The target is a putative platelet-activating factor acetylhydrolase IB gamma subunit from Collimonas, possibly a single domain of it, with this sequence: MFLFASTAHSAGHYPYYDDRVREFEADKKSYDVVMVGDSITEGGHWSELFPEVRIANRGIGGDSVTGVIDRLPSIRSTGAKYVFLMIGVNDILGGDHTAPQIAADYQNLITALADTGAKVTVQSTLYMSVPNQDAKNKEIEILNQAISRFCRENNINYVDLNSVLSRNQRLRSDVTSDHIHLNDDGYLLWKRKIRPLIDSFNQ

The binder is a 74-residue miniprotein, and the starting design reads: MKRKTASKLVKIKKDGKTYEFFLLVERREIEPDGKIYEVLHAQVFPEDGVEIDEEIKEILLKELKKLAKELLSS

Modelled complex:
Amino acid sequence: MFLFASTAHSAGHYPYYDDRVREFEADKKSYDVVMVGDSITEGGHWSELFPEVRIANRGIGGDSVTGVIDRLPSIRSTGAKYVFLMIGVNDILGGDHTAPQIAADYQNLITALADTGAKVTVQSTLYMSVPNQDAKNKEIEILNQAISRFCRENNINYVDLNSVLSRNQRLRSDVTSDHIHLNDDGYLLWKRKIRPLIDSFNQ
Amino acid sequence: MKRKTASKLVKIKKDGKTYEFFLLVERREIEPDGKIYEVLHAQVFPEDGVEIDEEIKEILLKELKKLAKELLSS
């Protein structure tokens, strides 16, 4: 059992992060698709959701944009030609950086992933429904607008997960039991949203 | 069940002002390398502009421990 606590994670590593990267580097299997992100990605049982696809989980609870940048080798080692990225909520929660500052690092991350020759799909940072976090959800909106524009201008796939998982800039109550993380219904909606794109990779 | 959570809104009154904190503990299964592991993740979400001093931190830690205990016993 892994145990850790966070109120916010800024750039830098923590013991759980290092343990997870070590586990990723030890994984010698090859994959078609890799899911990259934080605790919301980490909690997805992607091989069960997409049993026809070799799909790797490279989510780390508490992770940030720069944390993903720092572990790019562990993502590349999957051999996956298709990358699905969702990150940024922990950067916003950290409060040390504005949405435009986070977006700049995020754009660098997207570019670094695409430069490997992988097909990158960026997924919108999910809103929360945590009480008293409307200002953080506004920062998420600003981040998503900047990243969506960047993806459009650079011909990078972009999927707006909030279109199915959120309402009125808040995570839907029926897709979460804790205002942040998805329940099984939330992951099924996420699967349904990206499945046409994953199916298209088989040509 | 692959995921369980416990959460609580905590109100702390200090110097005549009430501060709100959302506390969350999540227990989830992960499968990083084909093996199943359990992760226990505790988080605190203060309202905007609130600093957590040592007195508030002690109160919140006590509440987080209670919440984690409830989650592990379910």

Every structure and binding effect described here is computed; none has been measured. The starting design lays its second and third strands and its N-terminal loop over the target. Strand 3 pairs backbone to backbone with the target's first strand, through binder residues E38, L40 and A42 and target residues F2, F4 and S6. Alongside, binder residues F22, L24 and F45 form a greasy patch over the target's L93, V130, P131, H179 and I180. Polar contacts surround this core: binder K2 and R28 form salt bridges with target E48 and E42, and binder E20 hydrogen-bonds to target N132. This starting design is the first baseline.

The first design carries R3F+E31K, both in binder loops. R3 hydrogen-bonds to the target's Y187 and to the backbone of G43 and L182, and also packs on H181; E31 only grazes S47. R3F+E31K in the binder is expected to leave affinity for the target about intact, and the baseline stays as it is. F3 keeps the H181 contact but loses the hydrogen bonds, while K31 finds no steady partner. The binder also shifts, and K2 loses its salt bridge. Aromatic packing at position 3 may offset some of the lost polar contacts.

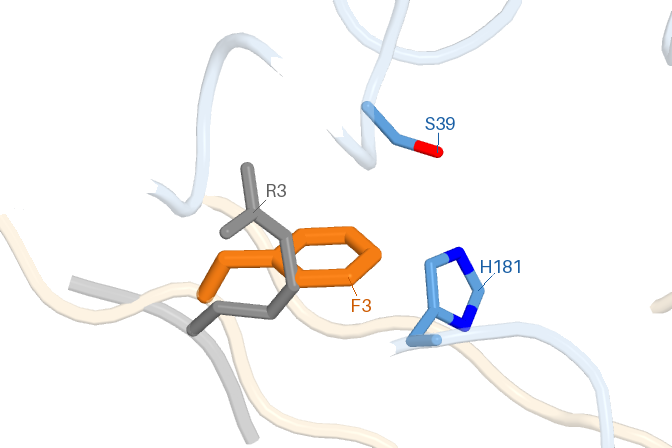
R3F with the old binder laid onto the new pose: old side chain gray, new one orange, target residues S39 and H181 blue. Only one of the repeated predictions is pictured each time, with dashes for its possible hydrogen bonds; only those that persist from model to model count as bonds in the text.

The next design carries F22R+E47R. F22, in strand 2, packs on the target's V130, P131 and H179; E47, in the loop after strand 3, packs on N132. Against the target, the F22R+E47R variant is predicted to perform far worse than the baseline, which is kept. The model does not place the new side chains reliably, so their contacts cannot be read. A plausible reason is that F22R puts a charge where an aromatic ring sat against a largely nonpolar patch.

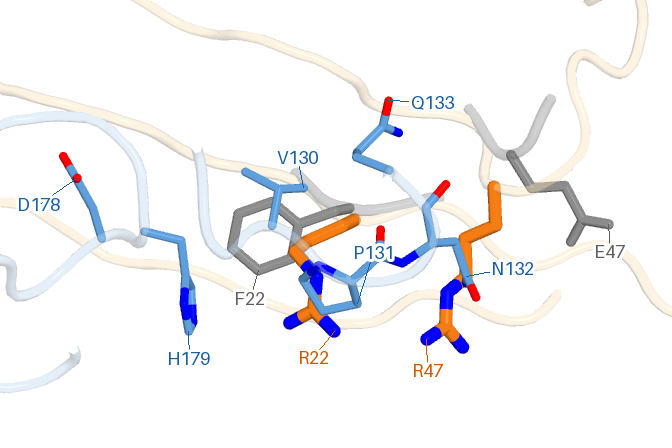
F22R and E47R, with the variant laid onto the earlier design's pose, near target residues V130, P131, N132, Q133, D178 and H179.

Another design pairs L40A+H41Y, neighbors in strand 3. L40 packs on the target's L3 and shares backbone hydrogen bonds with F2 and F4; H41 packs on F4 and A5 and hydrogen-bonds to S6. The L40A+H41Y pair is modelled to render the binder less sticky toward the target, so the baseline is unchanged. The new contacts are uncertain. Alanine offers much less nonpolar surface than leucine, which may contribute, but the two mutations are not separated.

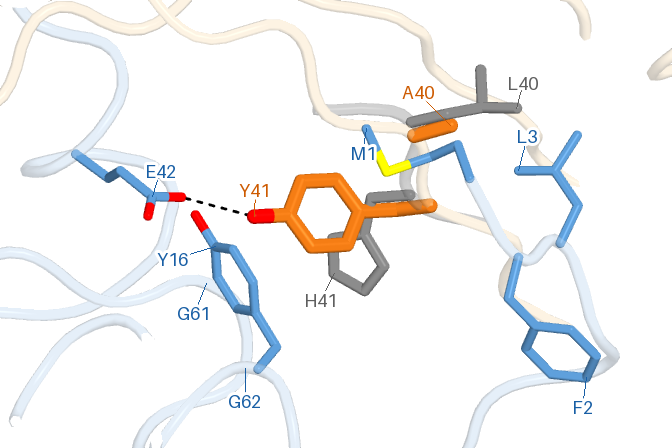
L40A and H41Y beside target residues M1, F2, L3, Y16, E42, G61 and G62.

Next comes E29L+P32Y. E29, in strand 2, uses its backbone to hydrogen-bond to the target's H45, and P32, in the following loop, packs on R20. E29L+P32Y in the binder is expected to lower affinity for the target by a large margin, and the baseline stands. No dependable contacts are predicted for either new residue. The old contacts do not explain so large a loss, particularly as the E29 bond comes from the backbone rather than the side chain.

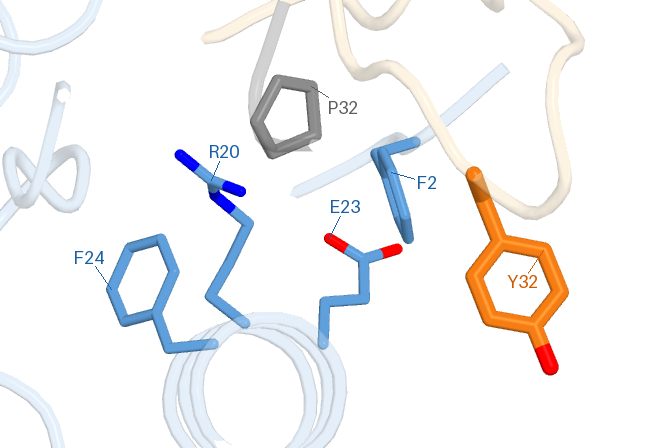
P32Y, with the variant laid onto the earlier design's pose, near target residues F2, R20, E23 and F24.

E31M+H41Y tests position 41 with a different partner. E31 makes only slight contact with the target's S47, while H41 packs on F4 and A5 and hydrogen-bonds to S6. Against the target, the E31M+H41Y variant is predicted to perform far worse than the baseline, which remains in place. The placement of both new side chains is too uncertain to interpret. H41Y is now in two losing designs, but each time with company, so its own share of the loss stays open.

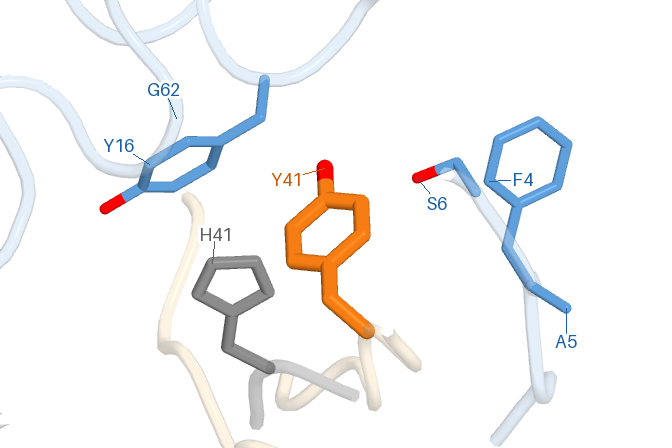
H41Y near target residues F4, A5, S6, Y16 and G62.

The following design makes L9W+A42S. L9, in strand 1, has no steady contact with the target. A42, in strand 3, shares backbone hydrogen bonds with F4 and S6 and packs on A5. The L9W+A42S design is computed to be less sticky toward the target, and it is not carried forward. W9 gains packing on the target's P131 and N132, but S42 merely brushes the strand it was paired with, and contacts from K2, Y37 and E38 disappear. The lost strand pairing may outweigh what the tryptophan gains.

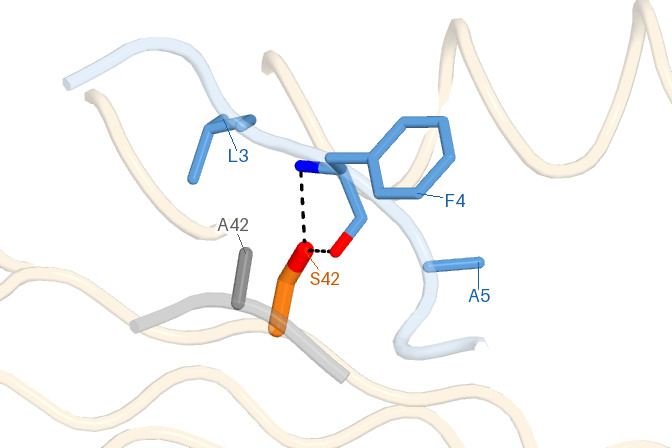
A42S beside target residues L3, F4 and A5.

R3F appears again in the next design, now as R3F+E38A. R3 has its hydrogen bonds to Y187 and the backbone of G43 and L182, plus its packing on H181. E38, in strand 3, packs on the target's M1 and pairs backbone to backbone with F2. R3F+E38A in the binder is expected to raise affinity for the target, and this design becomes the baseline. F3 packs on H181, and A38 has only a light touch on M1. Elsewhere T5 hydrogen-bonds to D178, L9 packs on P131 and R28 packs on Y16, while K2 loses H45 and E48. With losses and gains so mixed, the contacts do not clearly explain the improvement.

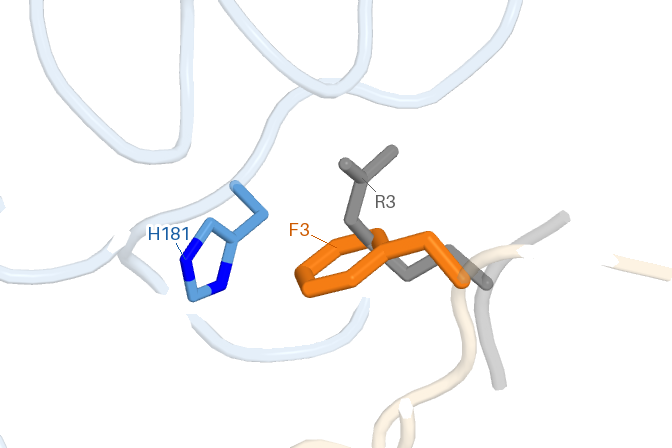
R3F with the old binder laid onto the new pose, near target residue H181.

From this baseline, a design makes E20R+L40A. E20, in strand 2, hydrogen-bonds to the target's N132; L40 now packs on M1 and L3. Against the target, the E20R+L40A variant is predicted to perform far worse than the baseline, which is retained. R20 still packs on N132 but without the hydrogen bond, and A40 has backbone bonds to F2 and F4 but no side-chain packing. Those losses may contribute, though they seem small for so large a drop.

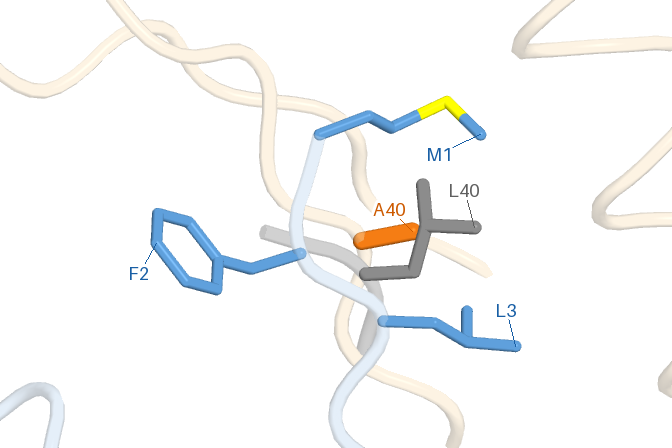
L40A beside target residues M1, F2 and L3.

Four mutations come together in L9A+E20W+L40F+E47I. In the baseline, L9 packs on the target's P131, E20 hydrogen-bonds to N132, L40 packs on M1 and L3, and E47 packs on N132. The combination is modelled to leave the binder far less sticky toward the target, and the baseline holds. None of the new contacts can be trusted. Two of the mutations, E20W and E47I, remove polar side chains near the polar N132, which may hurt, but nothing here isolates any of the four.

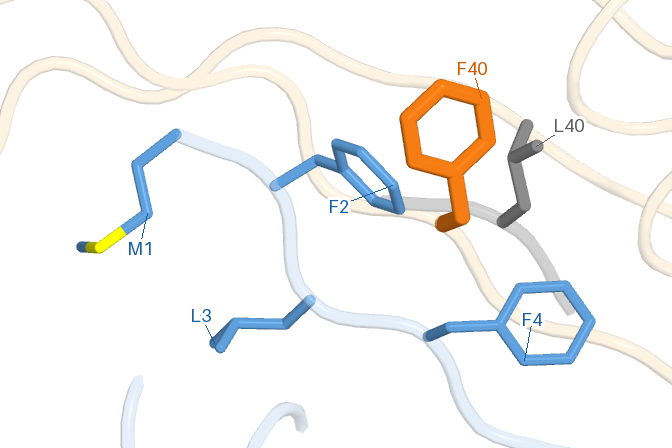
L40F beside target residues M1, F2, L3 and F4.

The next design makes F22I+H41V. F22 packs on the target's V130, P131 and H179, and H41 packs on F4. F22I+H41V in the binder is expected to lower affinity for the target by a large margin, so the baseline does not change. The modelled interface is too unsure to show what replaces the old contacts. Isoleucine is greasy but smaller than phenylalanine and not aromatic, so it may fill the patch less well.

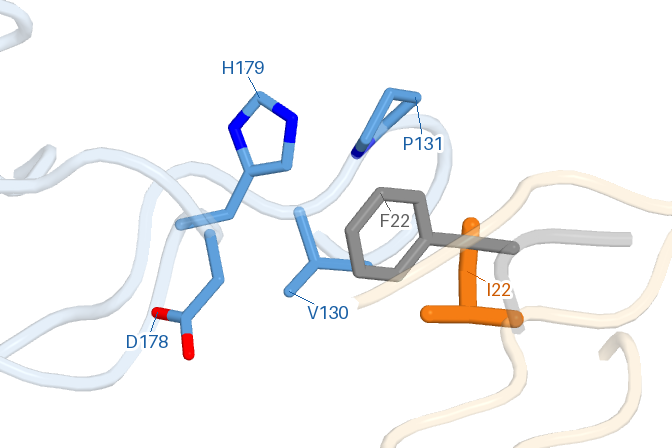
F22I near target residues V130, P131, D178 and H179.

F3Y+F22I+L24I+F45L alters four nonpolar residues at once. F3 packs on the target's H181, F22 on V130, P131 and H179, L24 on D178, and F45 on L93, V130, Q133 and I180. Against the target, the F3Y+F22I+L24I+F45L variant is predicted to perform far worse than the baseline, which stays. Again the new contacts are unclear. Two aromatic rings give way to aliphatic side chains, a plausible source of trouble, although the four effects cannot be separated.

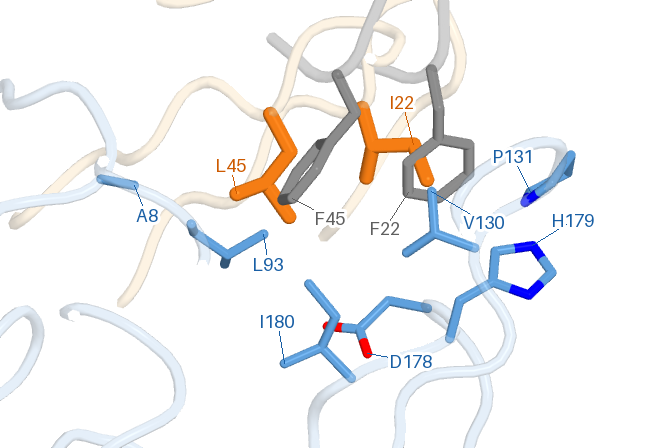
F22I and F45L near target residues A8, L93, V130, P131, D178, H179 and I180.

Another design combines K2R+E31K, both in loops. Neither K2 nor E31 has a steady contact with the target in the baseline. The K2R+E31K pair is computed to make the binder stickier toward the target, and it is carried forward as the new baseline. R2 packs on G43 and H45, K31 comes just within reach of D19, and the binder shifts so that F3 also packs on S39 and E42. E31K swaps a negative charge for a positive one near the acidic D19, which may help.

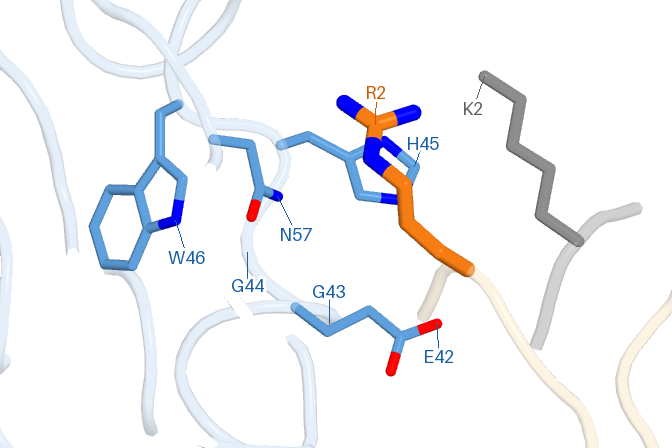
K2R near target residues E42, G43, G44, H45, W46 and N57.

The next design makes L40V+L61E. L40, in strand 3, now only skims the target's F4, and L61, in helix 1, has no steady contact. L40V+L61E in the binder is expected to lower affinity for the target, and the baseline is kept. V40 packs on F2, while E61 lies at the edge of F4. A charged side chain beside an aromatic ring may be unfavorable, but which mutation matters more is unknown.

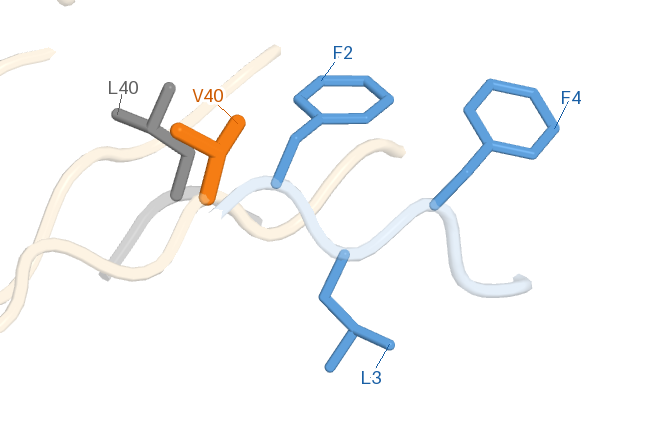
L40V beside target residues F2, L3 and F4.

S7H+R28Y+L40F+H41R changes three strands together. S7 lightly touches the target's S177 and D178; R28 packs on Y16 and E42 and forms a salt bridge with E42; L40 skims F4, and H41 skims S6. Against the target, the S7H+R28Y+L40F+H41R variant is predicted to perform better than the baseline, and it takes over that role. H7 packs on D178, Y28 on Y16 and G61, and F40 on M1, with backbone bonds to F2 and F4. R41 hydrogen-bonds to S6 and N90. These broader contacts may together repay the lost salt bridge, but no single mutation can claim the gain.

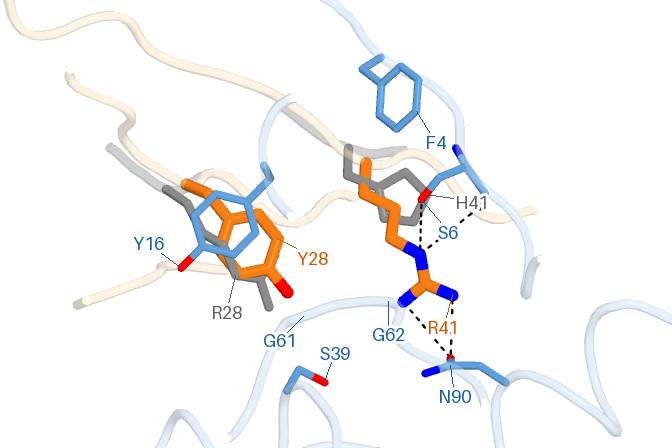
R28Y and H41R near target residues F4, S6, Y16, S39, G61, G62 and N90.

K13E+E58K exchanges charges in strand 1 and helix 1. Neither old residue has a steady contact with the target. The K13E+E58K design is modelled as about equally sticky toward the target, and the baseline is unchanged. The new residues make no steady contact either, which fits positions lying outside the interface.

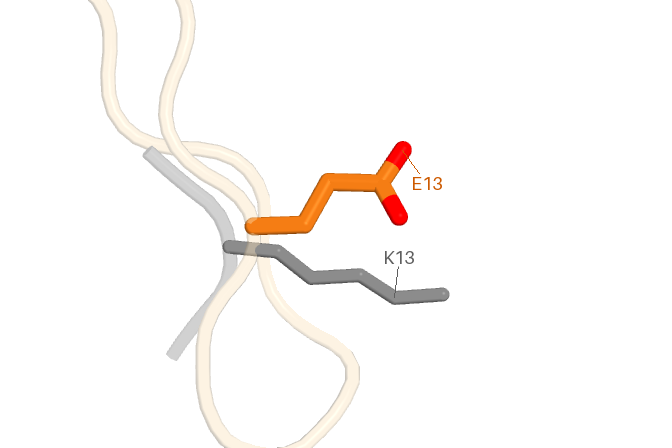
K13E, with no target residue close enough to be drawn.

The next design makes I36L+P46K. I36, in a loop, has no steady contact with the target; P46, in strand 3, hydrogen-bonds to Q133 through its backbone. I36L+P46K in the binder is expected to leave affinity for the target about intact, and the baseline stays. K46 keeps the same backbone bond, which may be why changing its side chain costs little.

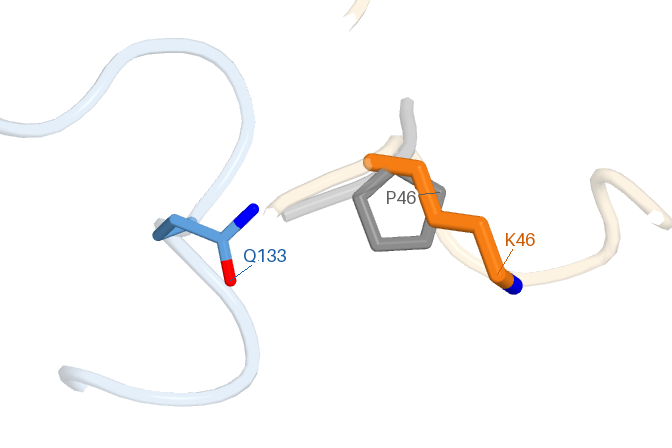
P46K beside target residue Q133.

F3R+Y28R+F40L+R41H places the starting design's residues at four positions. F3 packs on the target's S39, E42 and H181; Y28 on Y16 and G61; F40 on M1, with backbone bonds to F2 and F4; R41 hydrogen-bonds to S6 and N90. Against the target, the F3R+Y28R+F40L+R41H variant is predicted to perform worse than the baseline, so it is not adopted. R3 gains a salt bridge with E42 and R28 a hydrogen bond to the backbone of G61, but L40 loses M1 and F2, and H41 loses N90. The smaller side chains at 40 and 41 may give up more contact than the new polar bonds return.

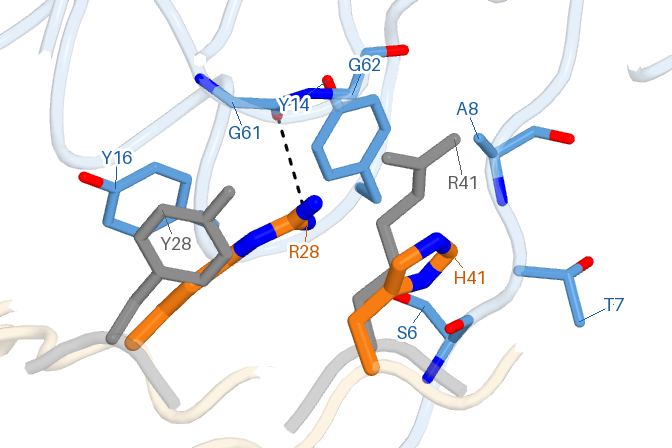
Y28R and R41H near target residues S6, T7, A8, Y14, Y16, G61 and G62.

The overall best is therefore the design carrying K2R, R3F, S7H, R28Y, E31K, E38A, L40F and H41R, predicted to bind far better than the starting design: MRFKTAHKLVKIKKDGKTYEFFLLVERYEIKPDGKIYAVFRAQVFPEDGVEIDEEIKEILLKELKKLAKELLSS

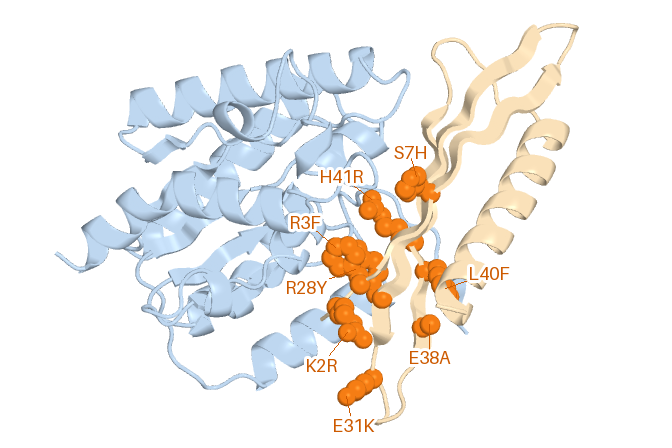
The whole final complex, with the target pale blue, the binder pale orange, and the side chains that differ from the start as orange spheres.

What this target wants, as far as the predictions show, is a nonpolar core framed by well-placed polar contacts. They favor phenylalanine at binder positions 22 and 45, with leucine at 24, against the target's L93, V130, P131, H179 and I180. Arginine or isoleucine at 22 appears only in much weaker designs, though always with other mutations. Strand 3 should keep its backbone pairing with F2 and F4. At 40, phenylalanine occurs in the best design but also in a poor one, so its value depends on its surroundings or partners; alanine and valine appear only in losing designs.

Around this core, the predictions favor an aromatic residue at 28 over Y16 and G61, arginine at 41 reaching S6 and N90, and phenylalanine at 3 against S39, E42 and H181, each supported only in combination. Glutamate at 20 is best kept for N132. Lysine at 31, near D19, is tolerated or favorable in company. The main things to avoid are charge in the greasy patch and shrinking its aromatic side chains. Positions 13, 36, 46 and 58 look permissive to the mutations tried, so they offer little leverage on predicted affinity.